The starting design was a 65-residue minibinder directed at a 4'-phosphopantetheinyl transferase domain-containing protein from Aurantimicrobium. All structures and outcomes here were computed, so each shift in binding is a prediction, not a measurement.

Target sequence: MSESFVLLWGAISLSEQESDELYPLLTPSERARAASLGHVLSQRYLSGRYLARKLGGDILGQAWTSVIPVAQCSECGMDHGAITLKGTDVHISLSSSGSAVVAAGIRGQHIGVDIEQGNLGDSREVAGKAGTQTVTLGSWCEYEAVVKAMGVGNTVSIDELDPTVISSQYTVHKATQHERFVLAVAVSR

Starting design: MKIEVASNVLADLVIEGGFLAEIDYGEKEVRIYGADDESAEALREAFKDWAFEVLSDRNYLFREQ

Folding the sequences together gives this model.
Amino acid sequence: MSESFVLLWGAISLSEQESDELYPLLTPSERARAASLGHVLSQRYLSGRYLARKLGGDILGQAWTSVIPVAQCSECGMDHGAITLKGTDVHISLSSSGSAVVAAGIRGQHIGVDIEQGNLGDSREVAGKAGTQTVTLGSWCEYEAVVKAMGVGNTVSIDELDPTVISSQYTVHKATQHERFVLAVAVSR
Amino acid sequence: MKIEVASNVLADLVIEGGFLAEIDYGEKEVRIYGADDESAEALREAFKDWAFEVLSDRNYLFREQ
Repeated sequence: MSESFVLLWGAISLSEQESDELYPLLTPSERARAASLGHVLSQRYLSGRYLARKLGGDILGQAWTSVIPVAQCSECGMDHGAITLKGTDVHISLSSSGSAVVAAGIRGQHIGVDIEQGNLGDSREVAGKAGTQTVTLGSWCEYEAVVKAMGVGNTVSIDELDPTVISSQYTVHKATQHERFVLAVAVSR
Repeated sequence: MKIEVASNVLADLVIEGGFLAEIDYGEKEVRIYGADDESAEALREAFKDWAFEVLSDRNYLFREQ
């Protein structure tokens, strides 16, 4: 049951054909966002929106061209929240690092995914409520996945998460090594 | 190979081949979009113990048995 999510791997940039297919389908919000970014960030953003449509179409059993992703933060209204597919109960989380983009999707539950180029045991310094602390890349990846699934963005520090509360409300899959990438997924119960 | 570790082989293949790889953990399937012949060969070797189906040109399905 907790293994029912779908994961989609793709490259950080779109081919010319993929761009030609996607661009006519972009919403006004997506066009505005892509236009506000430099080329590299715009390609990363558009690749994510392409993957969300492809994955959403497969989960819903419908043409990917009919899928409309909506990614609005419920607290601030900015375009950095969890993705939902308009008119459905499908939730999608996106993450990119290096040359890879991943999308993770599920019906009826909240989901978060994080991918980081590097190794599970690499050290990373992060700001916490009590100041700078050192964590492993694996632990960082799990934290990012959890906060994405919770929909709280960066309003909760890693040292503020109560492991007992989190495990009661989420299935946090341990971070795993996939060649040069670390990947973690969290799904609400 | 089990579905739980399929990403171990897919991450680099996707980047090198420029295709999409979808992993459905519930159905224990990997679906491939847009893989050329060279990528398909690599995928068939990596997933040689799995059931294999051609869905359409450059699109494939691997199913854990």

The binder's first strand ran along a target strand, with backbone hydrogen bonds from binder A21 to target W9, I23 to L7 and, in the following loop, G26 to E3. Its first helix covered target W9 and reached H178, R180 and F181, while binder L20, E22 and Y33 met the target helix bearing K54 and D58. Each subsequent design changed the reference, meaning the best binder so far, initially this one.

## Design 1: A11K

The A11K variant was one to drop, with far worse predicted binding. Binder A11, in the first helix, had rested against target W9, and with lysine the complex could not be placed reliably. A long, charged side chain probably fitted poorly where a methyl group had met the indole ring.

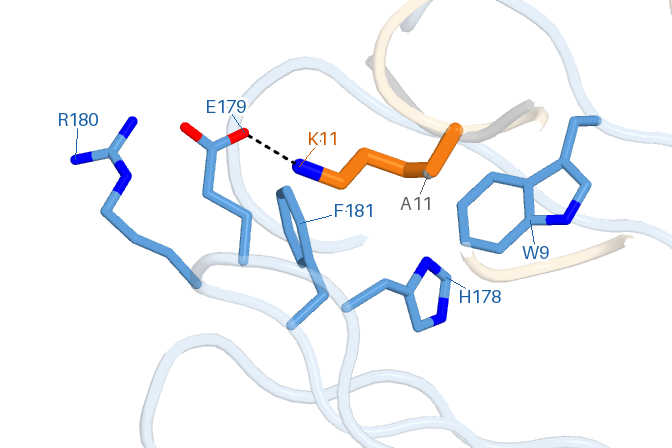
A11K near target W9, H178 and F181, with the old side chain gray, the new one orange and target residues blue. Only one of the repeated predictions is pictured each time, with dashes for its possible hydrogen bonds; the text counts only contacts that most of the models share.

## Design 2: G26V

Predicted binding after G26V deteriorated sharply. The binder's loop glycine had formed a backbone hydrogen bond with target E3, whereas the variant gave no dependable binding geometry. Glycine can adopt backbone angles that branched valine cannot, and this loop may have needed that freedom.

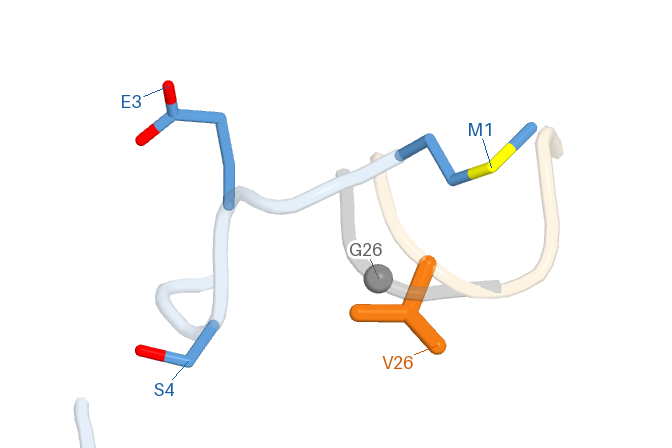
G26V beside target M1, E3 and S4.

## Design 3: A21W

A21W was judged strongly destabilizing for modelled binding. Binder A21, in the first strand, had paired with the backbone of target W9, but tryptophan left the binder's placement uncertain. The site may have been closely fitted to alanine, with little room for a large ring.

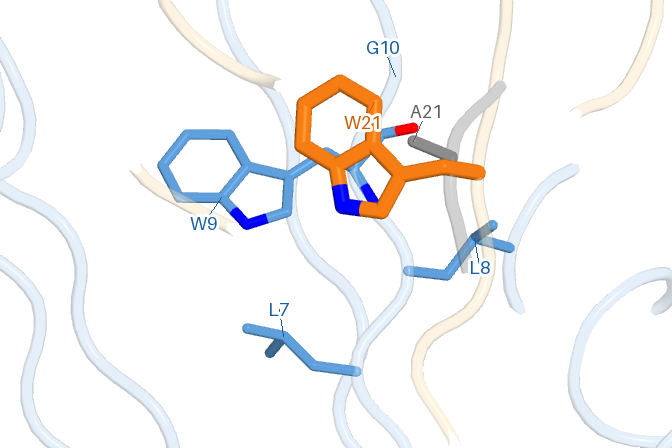
A21W laid onto the earlier design's pose, with target L7, L8, W9 and G10.

## Design 4: Y33K

The Y33K variant was a keeper, predicted to bind better, and became the reference. In the binder's second strand, tyrosine's hydrogen bond to target D58 became a salt bridge from lysine, and this charge pairing plausibly drove the gain. Elsewhere, binder Y25 shifted from target E3 to M1, and binder G26 lost its backbone bond to E3.

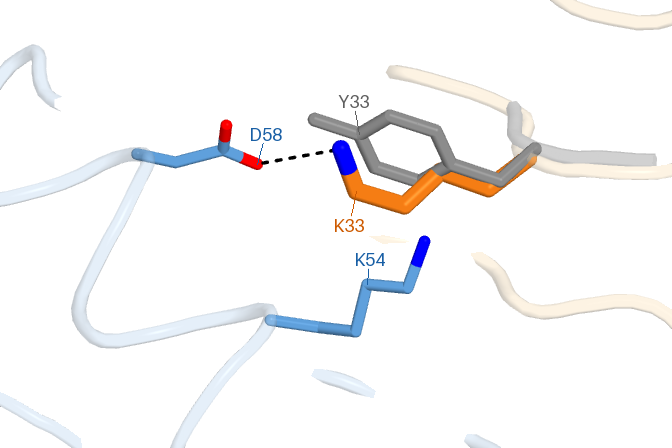
Y33K with target K54 and D58.

## Design 5: Y25F and K28R

Predicted binding improved after Y25F and K28R, and both were carried into the reference. In the binder's loop, F25 still lay against target F5 and L7, gave up M1 and added a backbone hydrogen bond to F5, apparently extending the strand pairing. Binder residue 28, in the second strand, made no persistent target contact as lysine or arginine. The contacts pointed toward F25, but neither change was tested alone.

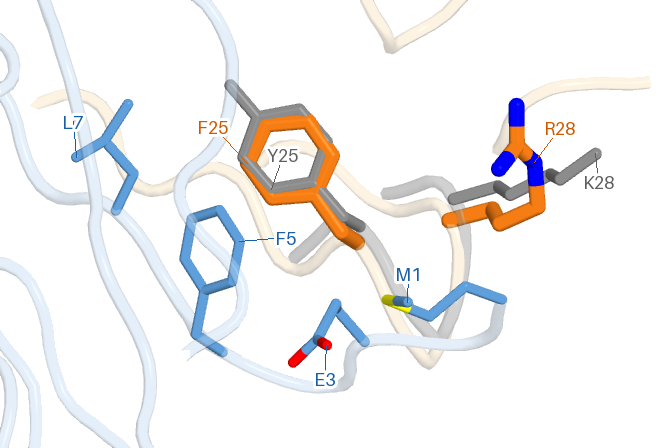
Y25F and K28R, with target M1, E3, F5 and L7.

## Design 6: E22N

The computed verdict on E22N was strongly destabilizing, and no reliable complex emerged. Binder E22, in the first strand, had lain against target V6, L8, L55 and D58, despite sharing the negative charge of D58. Asparagine removed that charge but was also shorter, suggesting that glutamate's fit mattered more than the repulsion.

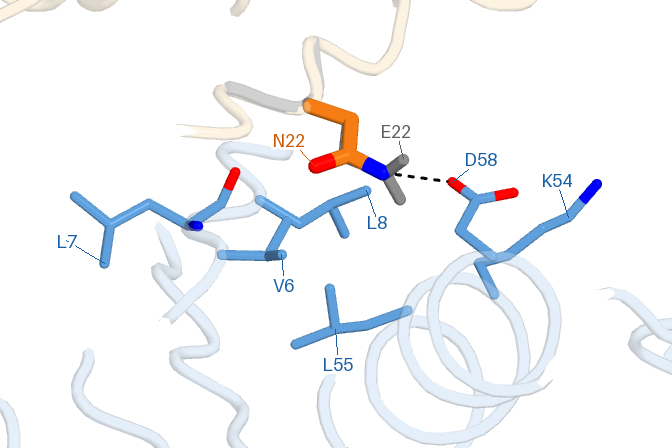
E22N among target V6, L8, K54, L55 and D58.

## Design 7: D12E and F25S

The D12E and F25S variant was discarded, as it was expected to bind far worse. In the binder's helix, E12 kept aspartate's salt bridge to target R180 and its position against the like-charged E179. Binder S25, however, only grazed target F5, losing the backbone bond and the aromatic packing on F5 and L7. That loss was the likelier cause, although the changes were not separated.

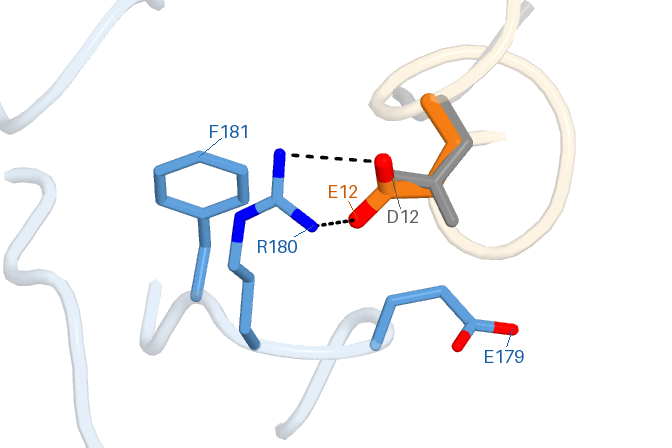
D12E with target E179, R180 and F181.

## Design 8: F19Y

Modelled binding after F19Y deteriorated greatly. This binder loop residue only brushed target W9 and G10 with either side chain, and the one listed loss was the contact of binder I15 with target S99. The contacts did not explain so large an effect from an added hydroxyl.

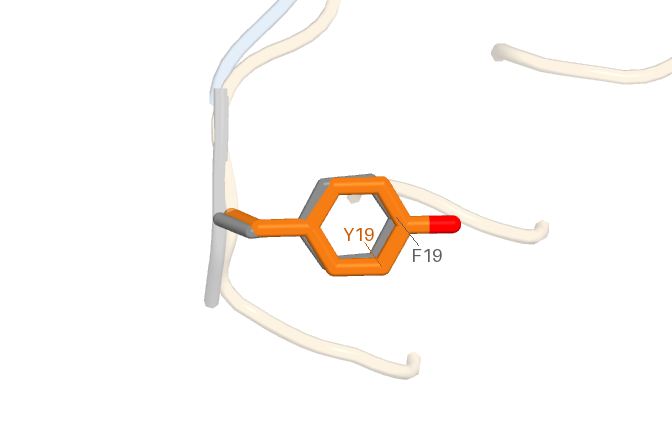
F19Y, with no target residue near enough to be drawn.

## Design 9: D12E and E22M

Together, D12E and E22M proved strongly destabilizing for predicted binding. Binder E12 retained the salt bridge to target R180 and packed against both E179 and R180. Binder M22 touched target L8, K54 and D58 but lost V6 and L55. Like-charge contacts disappeared at both positions without a net benefit. Poorer packing at position 22 may have contributed, but D12E could not be excluded.

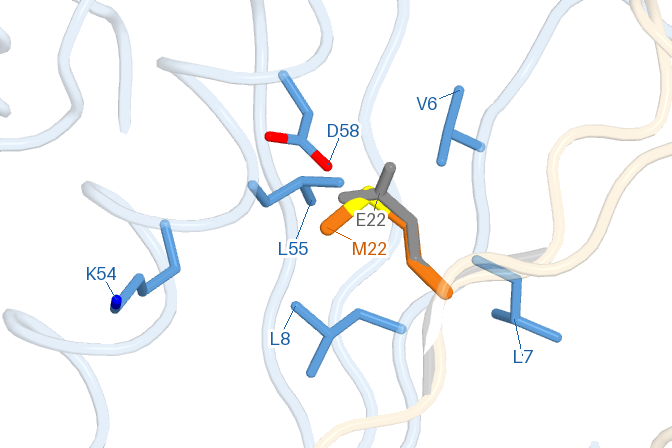
E22M among target V6, L8, K54, L55 and D58.

## Design 10: S7M and A21L

The S7M and A21L variant was dropped for worse predicted binding. In the binder's helix, M7 still met target W9 and H178 but lacked the hydrogen bond that serine made to W9 in the reference. Binder L21 kept the backbone bond to W9, while binder V14 lost its packing on target G10 and I23 its packing on L7. The larger side chains may have eased the surfaces apart, though their individual effects were unresolved.

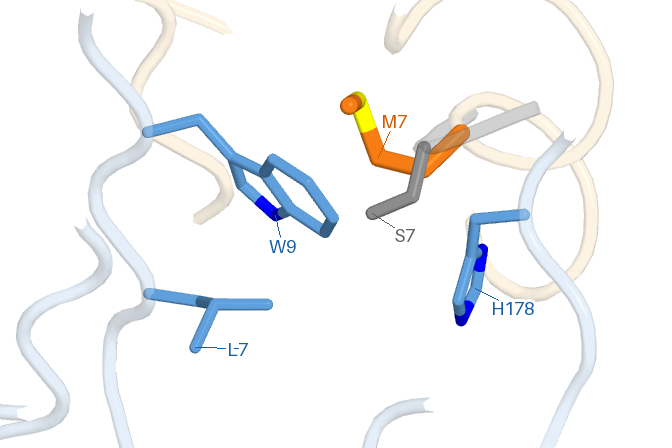
S7M with target L7, W9 and H178.

## Design 11: A21S and K33I

Computed binding after A21S and K33I deteriorated severely, leaving no trustworthy arrangement of the chains. Binder A21 had paired with target W9, and binder K33 had bridged to target D58. Isoleucine could not form that salt bridge, and serine brought a hydroxyl to a previously nonpolar site. Either change could have been responsible.

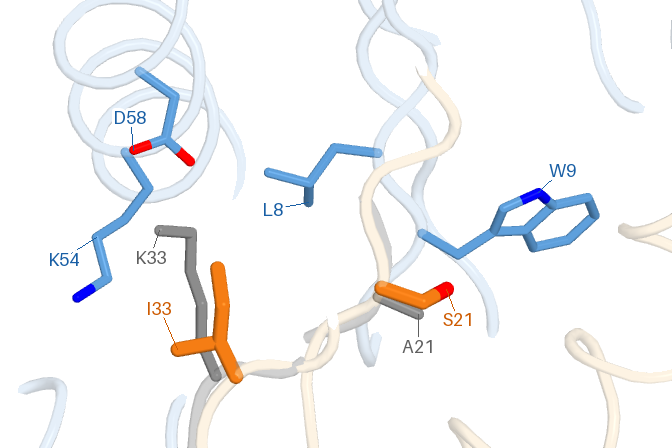
A21S and K33I with target L8, W9, K54 and D58.

## Design 12: N8L and A11L

The pairing of N8L and A11L was predicted to be strongly destabilizing. In the binder's helix, L8 exchanged a hydrogen bond to target H178 for packing on W9, T176, Q177, H178 and L183, and L11 reached beyond target W9 to A100 and F181. Binder V9 newly touched H178. Binder S7 gained a backbone-mediated hydrogen bond to W9 but lost its original bond and its packing on W9 and H178. The added bulk seemed to reseat the helix, and broader hydrophobic contact did not compensate.

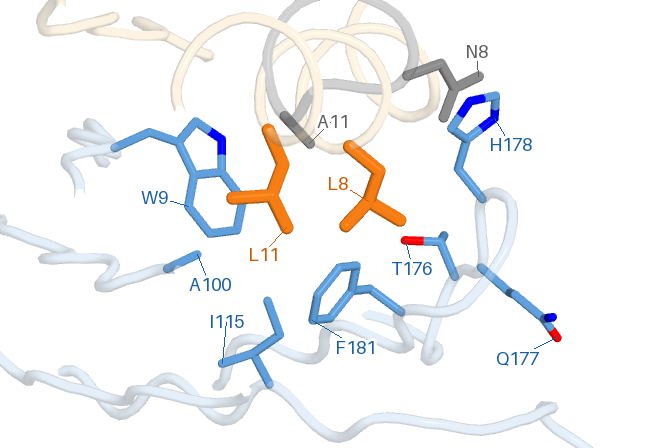
N8L and A11L with target W9, A100, T176, Q177, H178 and F181.

## Design 13: L20W

The L20W variant was set aside, being predicted to bind far worse. In the binder's first strand, leucine had rested on target K54. Tryptophan instead contacted target L8, W9, G10, E18 and L51, and hydrogen-bonded to E18. Meanwhile binder D12 lost its salt bridge to target R180 and I15 left target S99, suggesting that accommodating the ring displaced the helix.

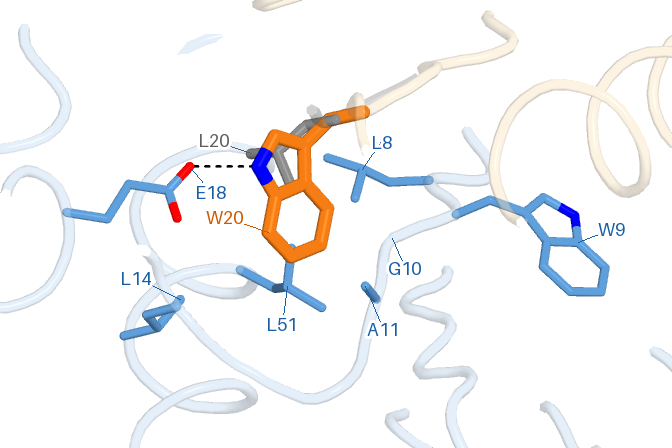
L20W among target L8, W9, G10, E18 and L51.

## Design 14: V5H

Predicted binding after V5H improved, and this design became the reference. Neither valine nor histidine at this position in the binder's first helix made lasting contact with the target, so the contacts offered no explanation. An indirect effect on the helix was possible.

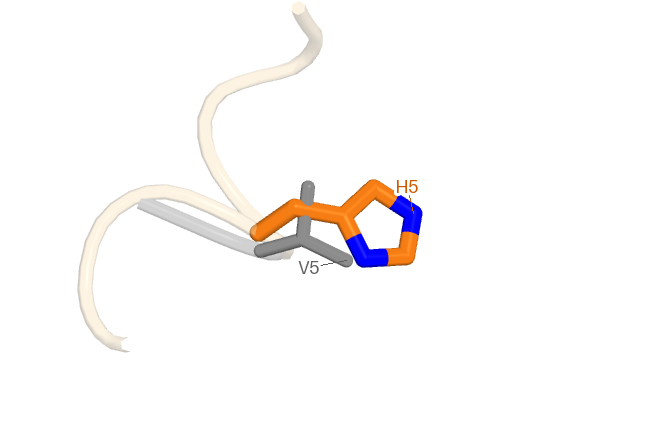
V5H, with no target residue within drawing range.

## Design 15: A21V

A21V was strongly destabilizing for computed binding. Binder V21 preserved the backbone hydrogen bond to target W9, so the contacts did not account for the decline. Valine ordinarily suits strands, which suggested that the local fit around alanine outweighed strand preference.

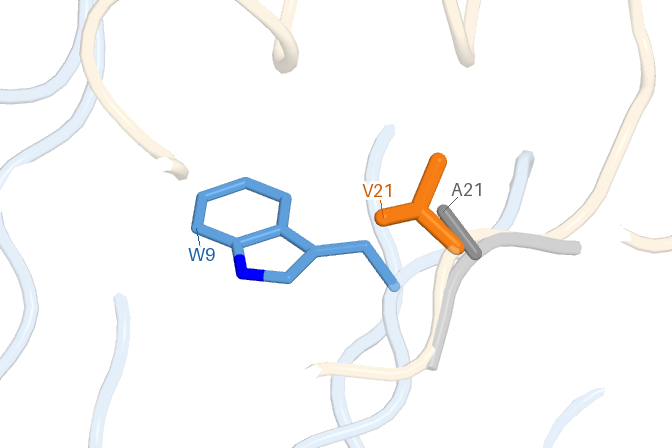
A21V beside target W9.

## Design 16: K33E and R58E

The K33E and R58E variant was not kept; it was expected to bind worse. Binder residue 33 traded its salt bridge with target D58 for one with target K54. Binder residue 58, in a loop, had no stable target contact before or after. An acid near target D58 may have been less favorable than lysine, but the second charge reversal could also have contributed.

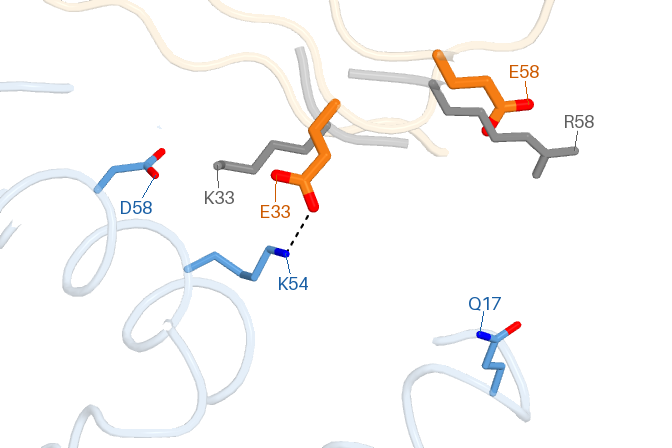
K33E and R58E, with target Q17, K54 and D58.

## Design 17: A21W

Predicted binding after A21W, now made in the updated reference, deteriorated steeply. Where binder A21 had paired with target W9, tryptophan again yielded no well-defined complex. The intervening changes had evidently not made room for it.

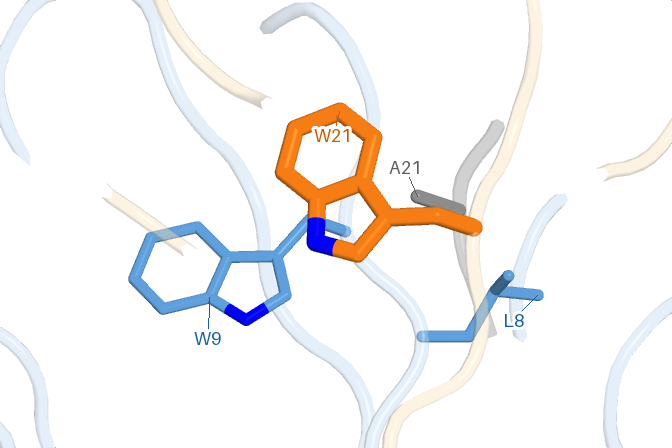
A21W with target L8 and W9.

## Design 18: A21G

The modelled verdict on A21G was strongly destabilizing. The binder could no longer be positioned reliably, leaving the backbone bond to target W9 in doubt. Glycine adds no bulk, so crowding could not explain every result at this position. Alanine probably supplied both a close fit and enough backbone rigidity.

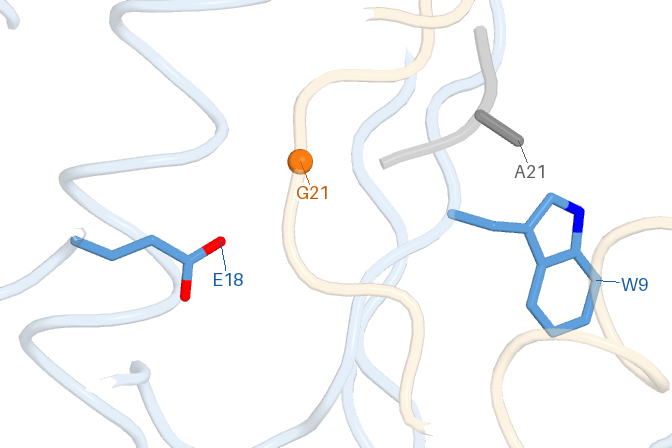
A21G laid onto the earlier design's pose, with target W9 and E18.

## The final design and the target's preferences

The best binder was design 14, carrying V5H, Y25F, K28R and Y33K. It was predicted to bind far better than the start, with a confidently modelled interface in which binder R31 also bridged to target D58 and binder G26 again bonded to target E3.

Final design: MKIEHASNVLADLVIEGGFLAEIDFGEREVRIKGADDESAEALREAFKDWAFEVLSDRNYLFREQ

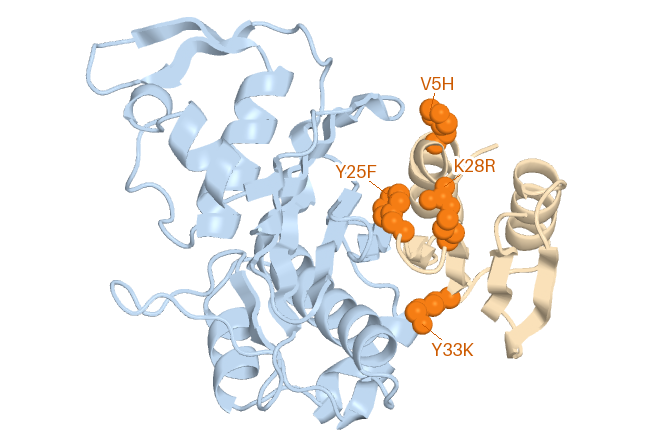
The final complex, with the target pale blue, the binder pale orange and side chains differing from the start as orange spheres.

The predictions favored a binder that paired with the target's backbone from E3 to W9, through binder A21, I23, F25 and G26. Alanine outperformed every alternative at position 21, and glycine was preferred to valine at 26. An aromatic ring at 25 appeared to suit target F5 and L7. Against the target helix, the models favored leucine at binder position 20, glutamate at 22 and a positive charge at 33, facing target D58.

On the binder's helix, the favored arrangement kept compact S7, N8 and A11 around target W9 and H178, acidic D12 against target R180, and nonpolar V14 and I15 over target G10 and F181, respectively. Several of these preferences rested on paired changes, and V14 and I15 were never varied. Histidine at binder position 5 and phenylalanine at 19 were preferred without a clear structural reason. The predictions argued against adding bulk near target W9, removing the ring at binder position 25, or replacing binder E22 merely to relieve its charge. Extra contacts brought no predicted benefit when they came at the cost of the existing fit.